# Nanobody design review: an Hpt domain-containing protein from the Vibrio harveyi group

Target sequence: MDKSVFERSTGVAFGSDKGMFFRQLAIKSLQAFQDDARQNCFSNKVLAHRLKGIVSTCGADNAVNVCKKIELYDEIMNKHRTKVIFVRLAAQIICELKHNSEE

Starting nanobody, numbered sequentially along its chain: QVQLVESGGGLVQAGGSLRLSCAASRSDISLLFMGWYRQAPGKQRELVADITDGGETKYADSVKGRFTIARDNAKNTAYLQMNSLKPEDTAVYYCNALQFGGDFLTLWGQGTQVTVSS

A model of the two together, with the target as the first chain:
């Protein structure tokens, strides 16, 4: 995710006070999502839908596409492998939201 | 950078067959999904067929029984066998893949024209 995509999606500058607040809320949501994914209490479709909701609000189009594919396959895909994918994808977006190369 | 190299399109008469290929420029990466979307003039891009690295497949209802997707994971190459082609299959077909292992990246081919004449 680059900063210009974030700004177009959210309407706020990545490094602004409002942008930093939005980024912290998204990070908290992603961390809670990772906890849910690790617990094995949710279907692939539910997890994919939740993650898609979070990452679409910050304009992470590649992540949205991953979520759409997992929704398409639903329970056909192995749950252990899908859990790994969800946790890693969330971690990548958390890392991108924390990056401040131009501050 | 990984590129998707597409081949196999062209002009064919109704009832005919074509085989599309899509090869990633590197074989040392993991591609979780590979597949094709198509876009006819004035229409939205739609899923045609998709396959996971584990061999699970999905097809659009309009192509079920006529199209078959397969992949060779060692070569990071997917194949779409298109049989019993109809004029309504005429579109630009775009290879799509999702890179896994490192950053998640959605990859798109440049597209190949398939034209089915009546």
């Amino acid at each position: 995710m680059d900063k210009s995509v974030f700004e177009r999606s959210t309407g706020v500058a990545f490094g602004s006070d409002k942008g930093m607040f939005f980024r912290q809320l998204a990070i908290k949501s992603l961390q809670a999502f990772q906890d849910d994914a690790r617990q094995n209490c949710f279907s692939n479709k539910v997890l994919a839908h939740r993650l898609k909701g979070i990452v679409s609000t910050c304009g992470a189009d590649n992540a949205v596409n991953v979520c759409k594919k997992i929704e398409l396959y639903d329970e056909i895909m192995n749950k252990h492998r899908t859990k790994v994918i969800f946790v890693r994808l969330a971690a990548q977006i958390i890392c991108e939201l924390k990056h401040n190369s131009e501050e | 950078q990984v590129q998707l190299v597409e081949s196999g399109g062209g002009l064919v008469q109704a009832g005919g067959s074509l085989r599309l290929s899509c090869a990633a420029s590197r074989s040392d990466i993991s591609l979780l999904f590979m597949g094709w979307y198509r876009q006819a003039p004035g229409k939205q891009r739609e899923l045609v067929a998709d396959i996971t690295d584990g061999g699970e497949t999905k097809y659009a209802d309009s192509v079920k029984g006529r199209f078959t997707i397969a992949r060779d994971n060692a070569k990071n190459t997917a194949y779409l066998q298109m049989n019993s082609l109809k004029p309504e299959d005429t579109a630009v077909y775009y290879c799509n893949a999702l890179q896994f292992g490192g950053d998640f990246l959605t990859l798109w081919g440049q597209g190949t024209q398939v034209t089915v004449s009546s």

All structures and binding effects here are computed rather than measured, and they may be mistaken.

Trial 1. The Lys58→Ser, Phe100→Val, Leu105→Ser variant is set against the starting design, and its predicted binding is far inferior. In the starting binder, Lys58 of CDR2 rests on target Leu72 and Tyr73, while in CDR3 Phe100 covers target Ile85 and Arg88 and Leu105 only grazes target Asn62. The variant cannot be placed reliably. Shortening two packing side chains at once may remove too much buried surface.

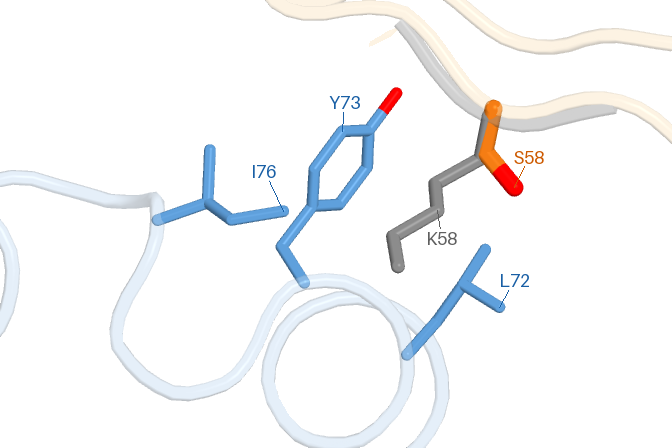
Lys58→Ser near target Leu72, Tyr73 and Ile76, with the variant laid onto the earlier pose, the old side chain gray, the new one orange and target residues blue. These views use one predicted model apiece and draw its polar contacts as dashes; only those that persist from model to model count as bonds in the text.

Trial 2. With Gly54→Arg, Leu98→Ile and Thr106→Glu, the binder is expected to bind more tightly. Leu98 touches only target Val66, whereas the β-branched Ile98 also reaches target Asn65 and Lys69. Glu106 gives up the threonine's hydrogen bonds to target Asn62, but still bonds to target Asn65 and now lies against it. Arg54 adds contact with target Arg81 where glycine has none, despite the like charges. Broader packing may explain the gain, though no single substitution can be credited. All three are carried forward in the running best.

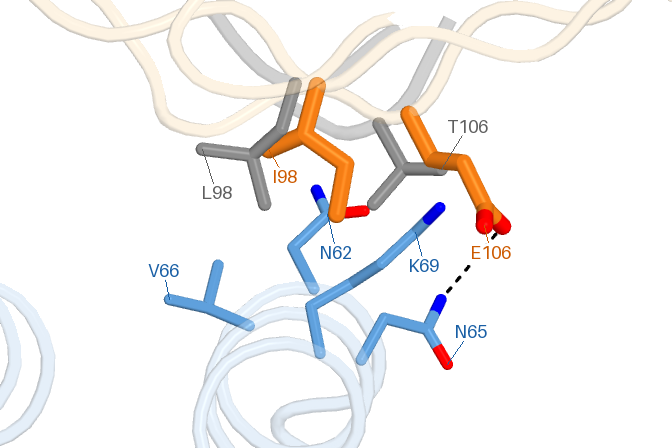
Leu98→Ile and Thr106→Glu, with target Asn62, Asn65, Val66 and Lys69.

Trial 3. Introducing Phe33→Ile, Glu56→Phe and Gly102→Arg sharply lowers the binder's predicted affinity. In CDR1, Phe33 spans target Lys69, Tyr73 and Met77, and isoleucine falls short of the methionine. Glu56 lies along target Tyr73, Ile76 and Met77 and hydrogen-bonds to the backbone of target Asn78, but phenylalanine keeps only Ile76. Arg102 loses the glycine's backbone bond to target Arg88. Binder Asp50 also sheds contacts, suggesting a general loosening around target Tyr73.

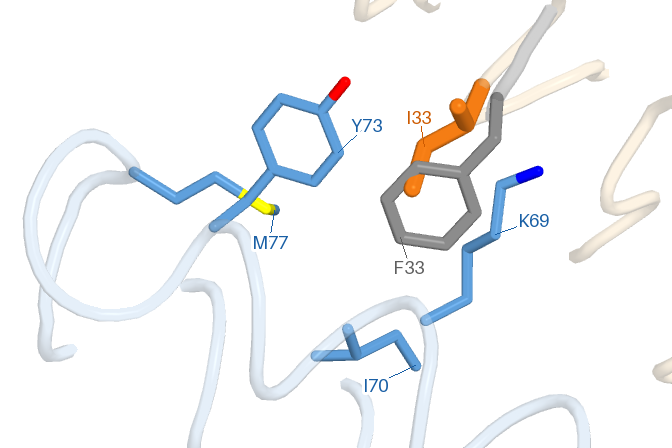
Phe33→Ile, with target Lys69, Ile70, Tyr73 and Met77.

Trial 4. Next to the running best, the Leu32→Asp, Arg54→Asp, Gly101→Arg variant is predicted to bind far worse. The binder adopts a different pose. Asp32 loses the leucine's hydrophobic contact with target Ile85, and Arg101 brings a positive charge close to target Arg88. Asp54 might seem a natural partner for target Arg81, but it pairs with Arg88 instead. That new salt bridge apparently cannot make up for what the rearrangement costs.

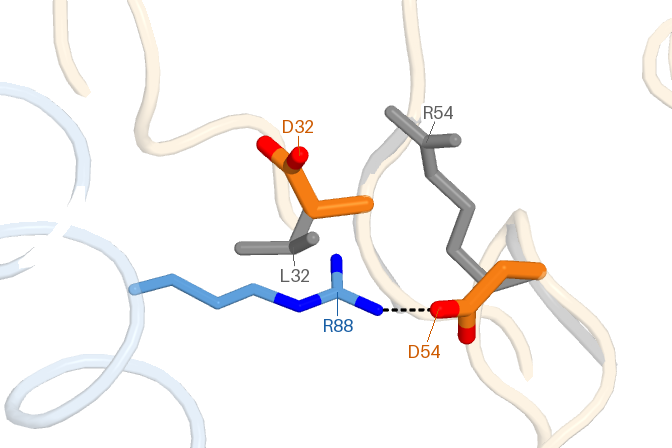
Arg54→Asp and Leu32→Asp near target Arg88, with the old binder laid onto the new pose.

Trial 5. Given Phe33→Val, Phe100→Val and Phe104→Leu, the variant is expected to fall far short of the running best. Besides the rings at binder positions 33 and 100, this removes Phe104, which covers target Val66, Ile85, Arg88 and Leu89. No dependable pose emerges. The replacements are still hydrophobic, so the likely problem is lost size and flat aromatic surface.

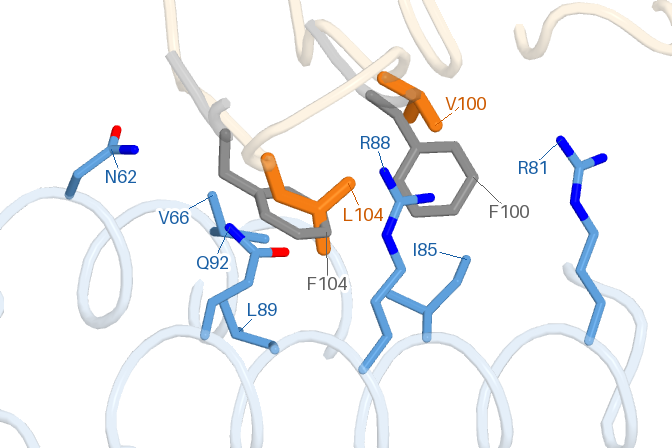
Phe104→Leu and Phe100→Val, with target Asn62, Val66, Arg81, Ile85, Arg88, Leu89 and Gln92.

Trial 6. Set against the running best, the Leu32→Arg, Ile51→Leu, Asp53→Tyr variant shows far inferior computed binding. Its placement is uncertain, so only the old contacts offer clues. Tyrosine cannot reproduce the salt bridge from Asp53 to target Arg81, and arginine puts a charge where Leu32 meets the nonpolar target Ile85. Ile51 binds target Tyr73 through a backbone hydrogen bond, which leucine could in principle keep.

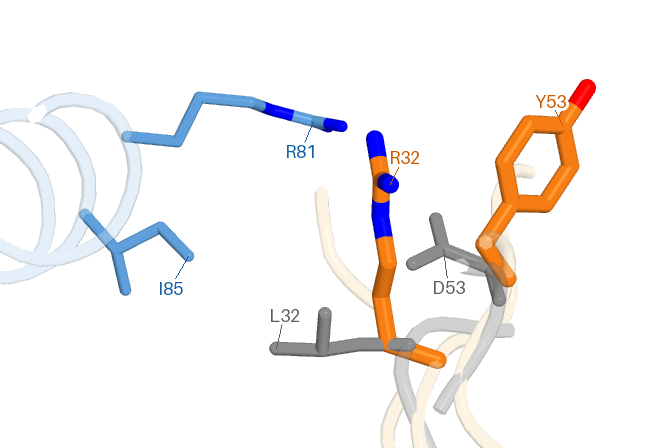
Leu32→Arg and Asp53→Tyr, with target Arg81 and Ile85.

Trial 7. With Leu32→Ile, Phe33→Met and Gly101→Ser, the binder is expected to bind much less tightly. Ile32 only skims target Ile85, Met33 misses target Met77, and Ser101 finds no lasting partner. Target Lys69 also loses its hydrogen bond to Tyr37 of the binder's framework and its packing with binder Asp50. Even these mild changes seem to disturb the fit, which suggests that CDR1 depends on shape as well as hydrophobicity.

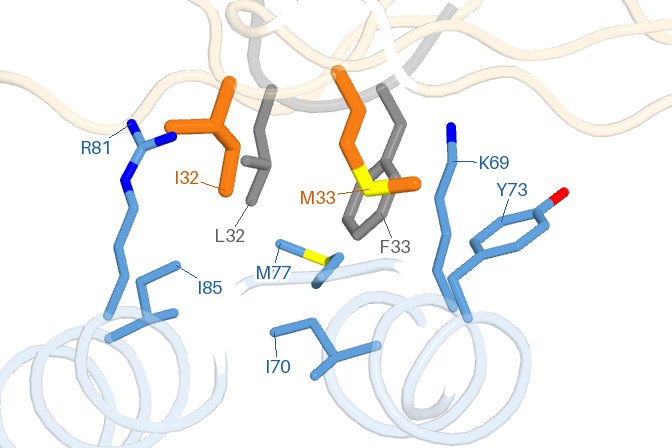
Phe33→Met and Leu32→Ile, with target Lys69, Ile70, Tyr73, Met77, Arg81 and Ile85.

Trial 8. Introducing Arg54→Glu, Ile98→Ala and Gly102→Thr greatly reduces predicted affinity. The pose changes, and as in trial 4 the acid at binder position 54 pairs with target Arg88. Ala98 leaves the isoleucine's site on target Asn65, Val66 and Lys69 and merely brushes target Arg81, while Thr102 loses the backbone bond to Arg88. Either the missing bulk or the new charge pairing could drive the shift.

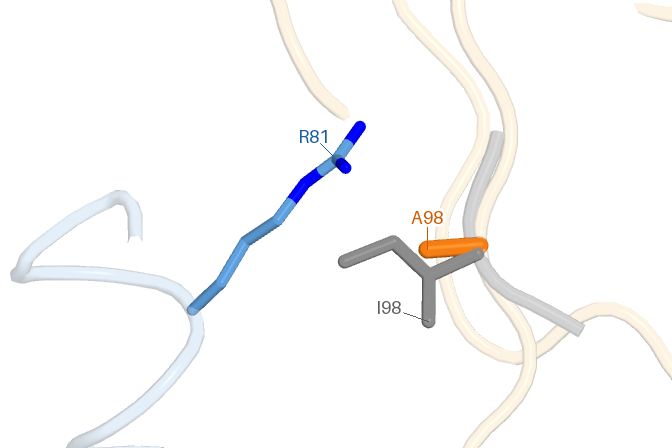
Ile98→Ala near target Arg81, with the old binder laid onto the new pose.

Trial 9. Compared with the running best, the Lys58→His, Phe100→Tyr, Gly101→Val variant is modelled as binding worse. His58 trades target Leu72 and Tyr73 for target His80. Tyr100 stays on target Arg88 but leaves target Ile85, and Val101 makes no stable contact. Binder Ile51 also loses its backbone bond to Tyr73, so a weaker hold by CDR2 is a plausible cause.

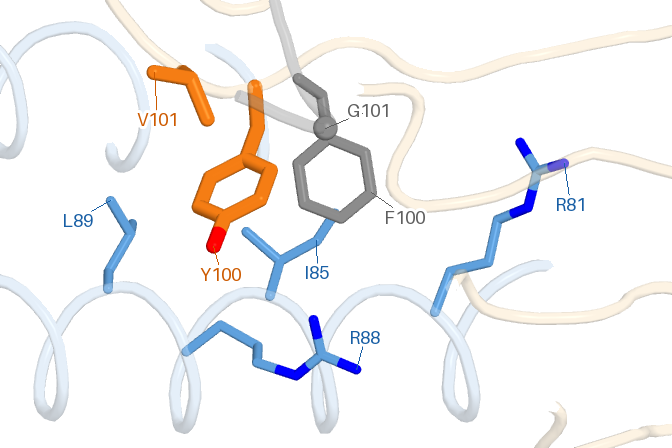
Phe100→Tyr and Gly101→Val, with target Arg81, Ile85, Arg88 and Leu89.

Trial 10. Given Phe33→Gln, Arg54→Phe and Phe100→Leu, the variant is predicted to trail the running best by a wide margin. The model settles on no clear binding mode. Polar glutamine is probably a poor replacement for the ring against target Tyr73 and Met77, and leucine offers target Arg88 no aromatic face. Any benefit from removing the like charge beside target Arg81 is hidden.

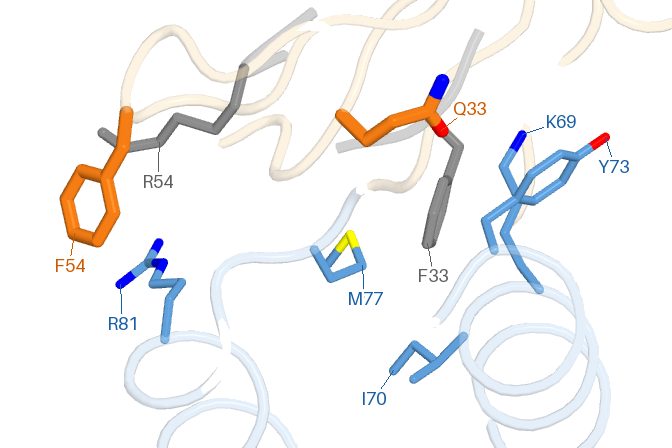
Phe33→Gln and Arg54→Phe, with target Lys69, Ile70, Tyr73, Met77 and Arg81.

Trial 11. The Lys58→Ile, Gly102→Asn, Leu105→Pro variant is set against the running best, and its predicted binding is superior. Ile58 keeps the lysine's contacts with target Leu72 and Tyr73, using a nonpolar side chain that should suit them. Asn102 gives up the backbone bond to target Arg88, and Pro105, like the leucine, hardly meets target Asn62. The backbone bond to Asn62 passes from binder Phe104 to Asp103. Proline may stiffen CDR3, but the contacts alone do not explain the gain. This variant becomes the running best.

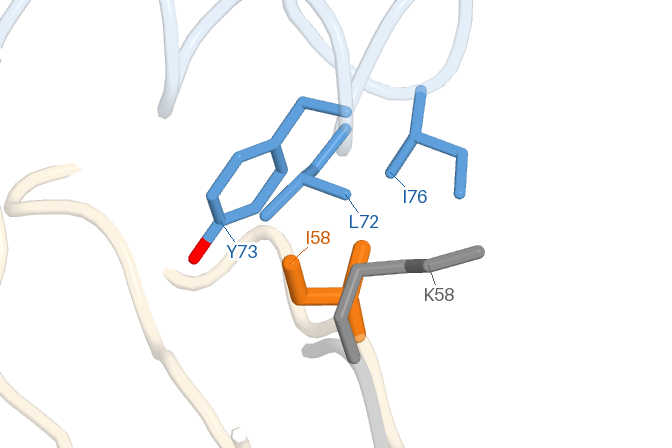
Lys58→Ile, with target Leu72, Tyr73 and Ile76.

Trial 12. With Thr52→Val, Asn96→Glu and Gly101→Glu, the binder is expected to bind about as tightly. Val52, similar in shape to threonine, stays on target Tyr73 and adds a backbone bond to it, but loses target Met77. Glu96 turns a hydrogen bond with target Lys69 into a salt bridge, while Glu101 engages nothing consistently. Binder Phe104 and Glu106 each lose some packing, so gains and losses may cancel. The substitutions are not kept.

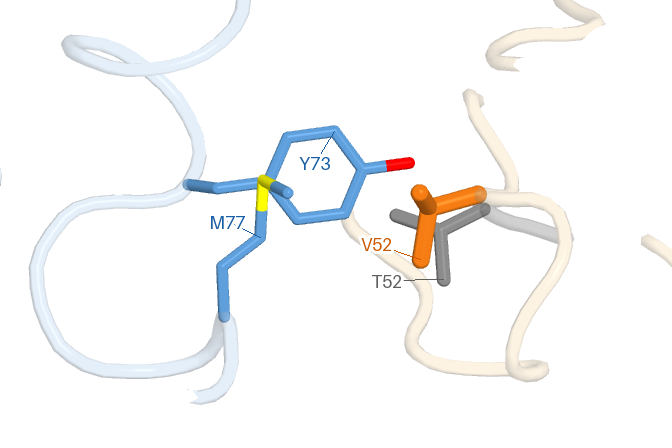
Thr52→Val, with target Tyr73 and Met77.

Trial 13. Introducing Glu56→Ser, Ile98→Leu and Asn102→Gly causes a large drop in predicted affinity. The complex has no trustworthy pose. Leu98 and Gly102 both appear in the starting design, which does have one, so suspicion falls on Ser56. It is probably too short to follow the glutamate across target Tyr73, Ile76 and Met77 to the Asn78 backbone. Losing the broader packing of Ile98 may contribute too.

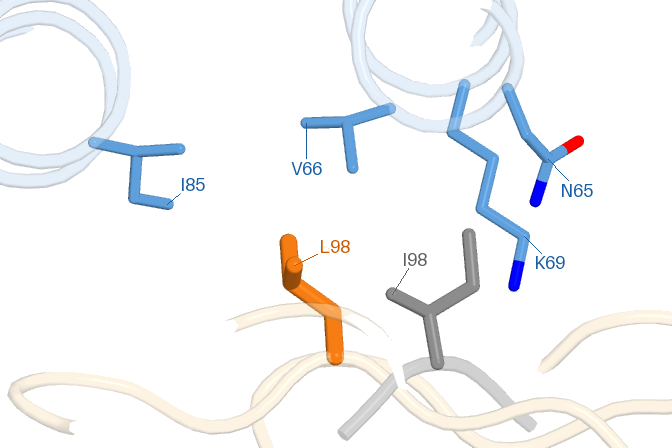
Ile98→Leu, with target Asn65, Val66, Lys69 and Ile85.

Trial 14. Beside the running best, the Asp50→Glu, Thr52→Ser, Ile98→Arg variant is predicted to bind much worse. Its position on the target is unresolved. Asp50 forms a salt bridge with target Lys69 and hydrogen-bonds to target Tyr73, a geometry that the longer glutamate may upset. Serine removes a methyl group near target Tyr73 and Met77, and Arg98 would put a bulky positive side chain next to Lys69.

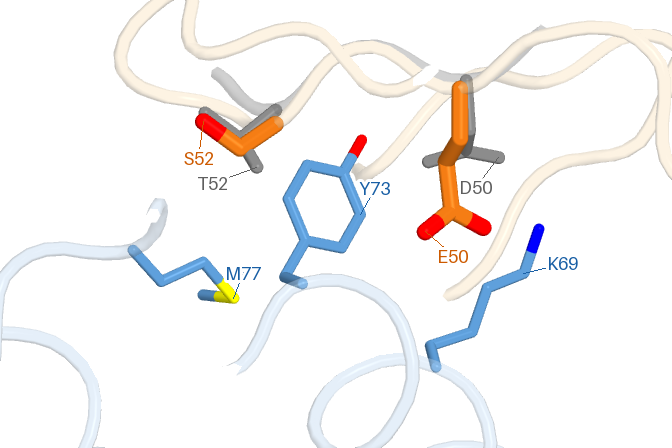
Asp50→Glu and Thr52→Ser near target Lys69, Tyr73 and Met77, with the variant laid onto the earlier pose.

Trial 15. Given Phe33→Ile, Thr52→Ile and Glu106→Leu, the variant is expected to fall well below the running best in binding. No convincing complex forms in the model. Ile33 again removes the ring, and Leu106 cannot make the glutamate's hydrogen bond to target Asn65. Ile52 might crowd target Tyr73, although the smaller valine is accommodated in trial 12.

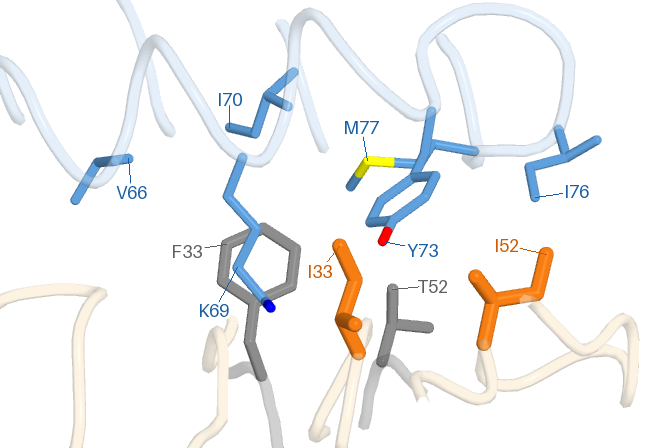
Phe33→Ile and Thr52→Ile, with target Val66, Lys69, Ile70, Tyr73, Ile76 and Met77.

Trial 16. Set against the running best, the Phe33→Tyr, Asp53→Ser, Arg54→Ser variant has far inferior predicted binding. Its pose is too uncertain to interpret. The serines remove both the salt bridge to target Arg81 and the packing against it. Tyr33 keeps the ring but adds a hydroxyl that may not fit near target Tyr73 and Met77, a cost that cannot be separated from that of the serines.

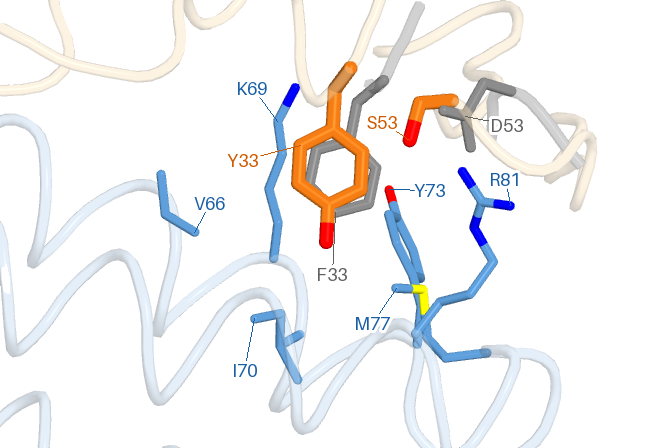
Phe33→Tyr and Asp53→Ser, with target Val66, Lys69, Ile70, Tyr73, Met77 and Arg81.

The best design overall is the trial 11 variant, which carries Gly54→Arg, Lys58→Ile, Leu98→Ile, Gly102→Asn, Leu105→Pro and Thr106→Glu. It is predicted to bind far better than the starting design, with a confidently modelled interface.

Final sequence: QVQLVESGGGLVQAGGSLRLSCAASRSDISLLFMGWYRQAPGKQRELVADITDRGETIYADSVKGRFTIARDNAKNTAYLQMNSLKPEDTAVYYCNAIQFGNDFPELWGQGTQVTVSS

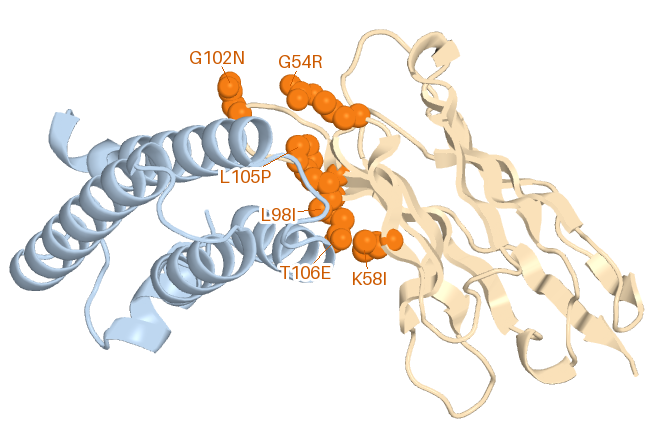
The whole final complex, with the target pale blue, the binder pale orange and the side chains that differ from the start as orange spheres.

The predictions favor a close fit around Lys69 and Tyr73 on one target helix. The binder meets Lys69 with the acidic Asp50 and the hydrogen-bonding Tyr37 and Asn96. It surrounds Tyr73 with the ring of Phe33, the backbone of Ile51, a small branched residue at position 52, the long Glu56 and the nonpolar Ile58. Further along that helix, binder Ile98 covers target Val66 and the polar Glu106 bonds to target Asn65.

On the helix bearing target Arg81, Ile85, Arg88 and Leu89, the predictions favor Leu32 and the aromatic Phe100 and Phe104 for packing, with Asp53 and Arg54 against Arg81. Binder position 101 offers little contact, while the lightly engaged positions 102 and 105 accept change.

They disfavor replacing Phe33, Phe100 or Leu32, shrinking packing side chains, and giving up the interactions of Asp50, Asp53 or Glu56. An acid at binder position 54 also looks risky, since both such variants shift pose. Every trial combines substitutions, so each of these preferences is an inference from groups of changes.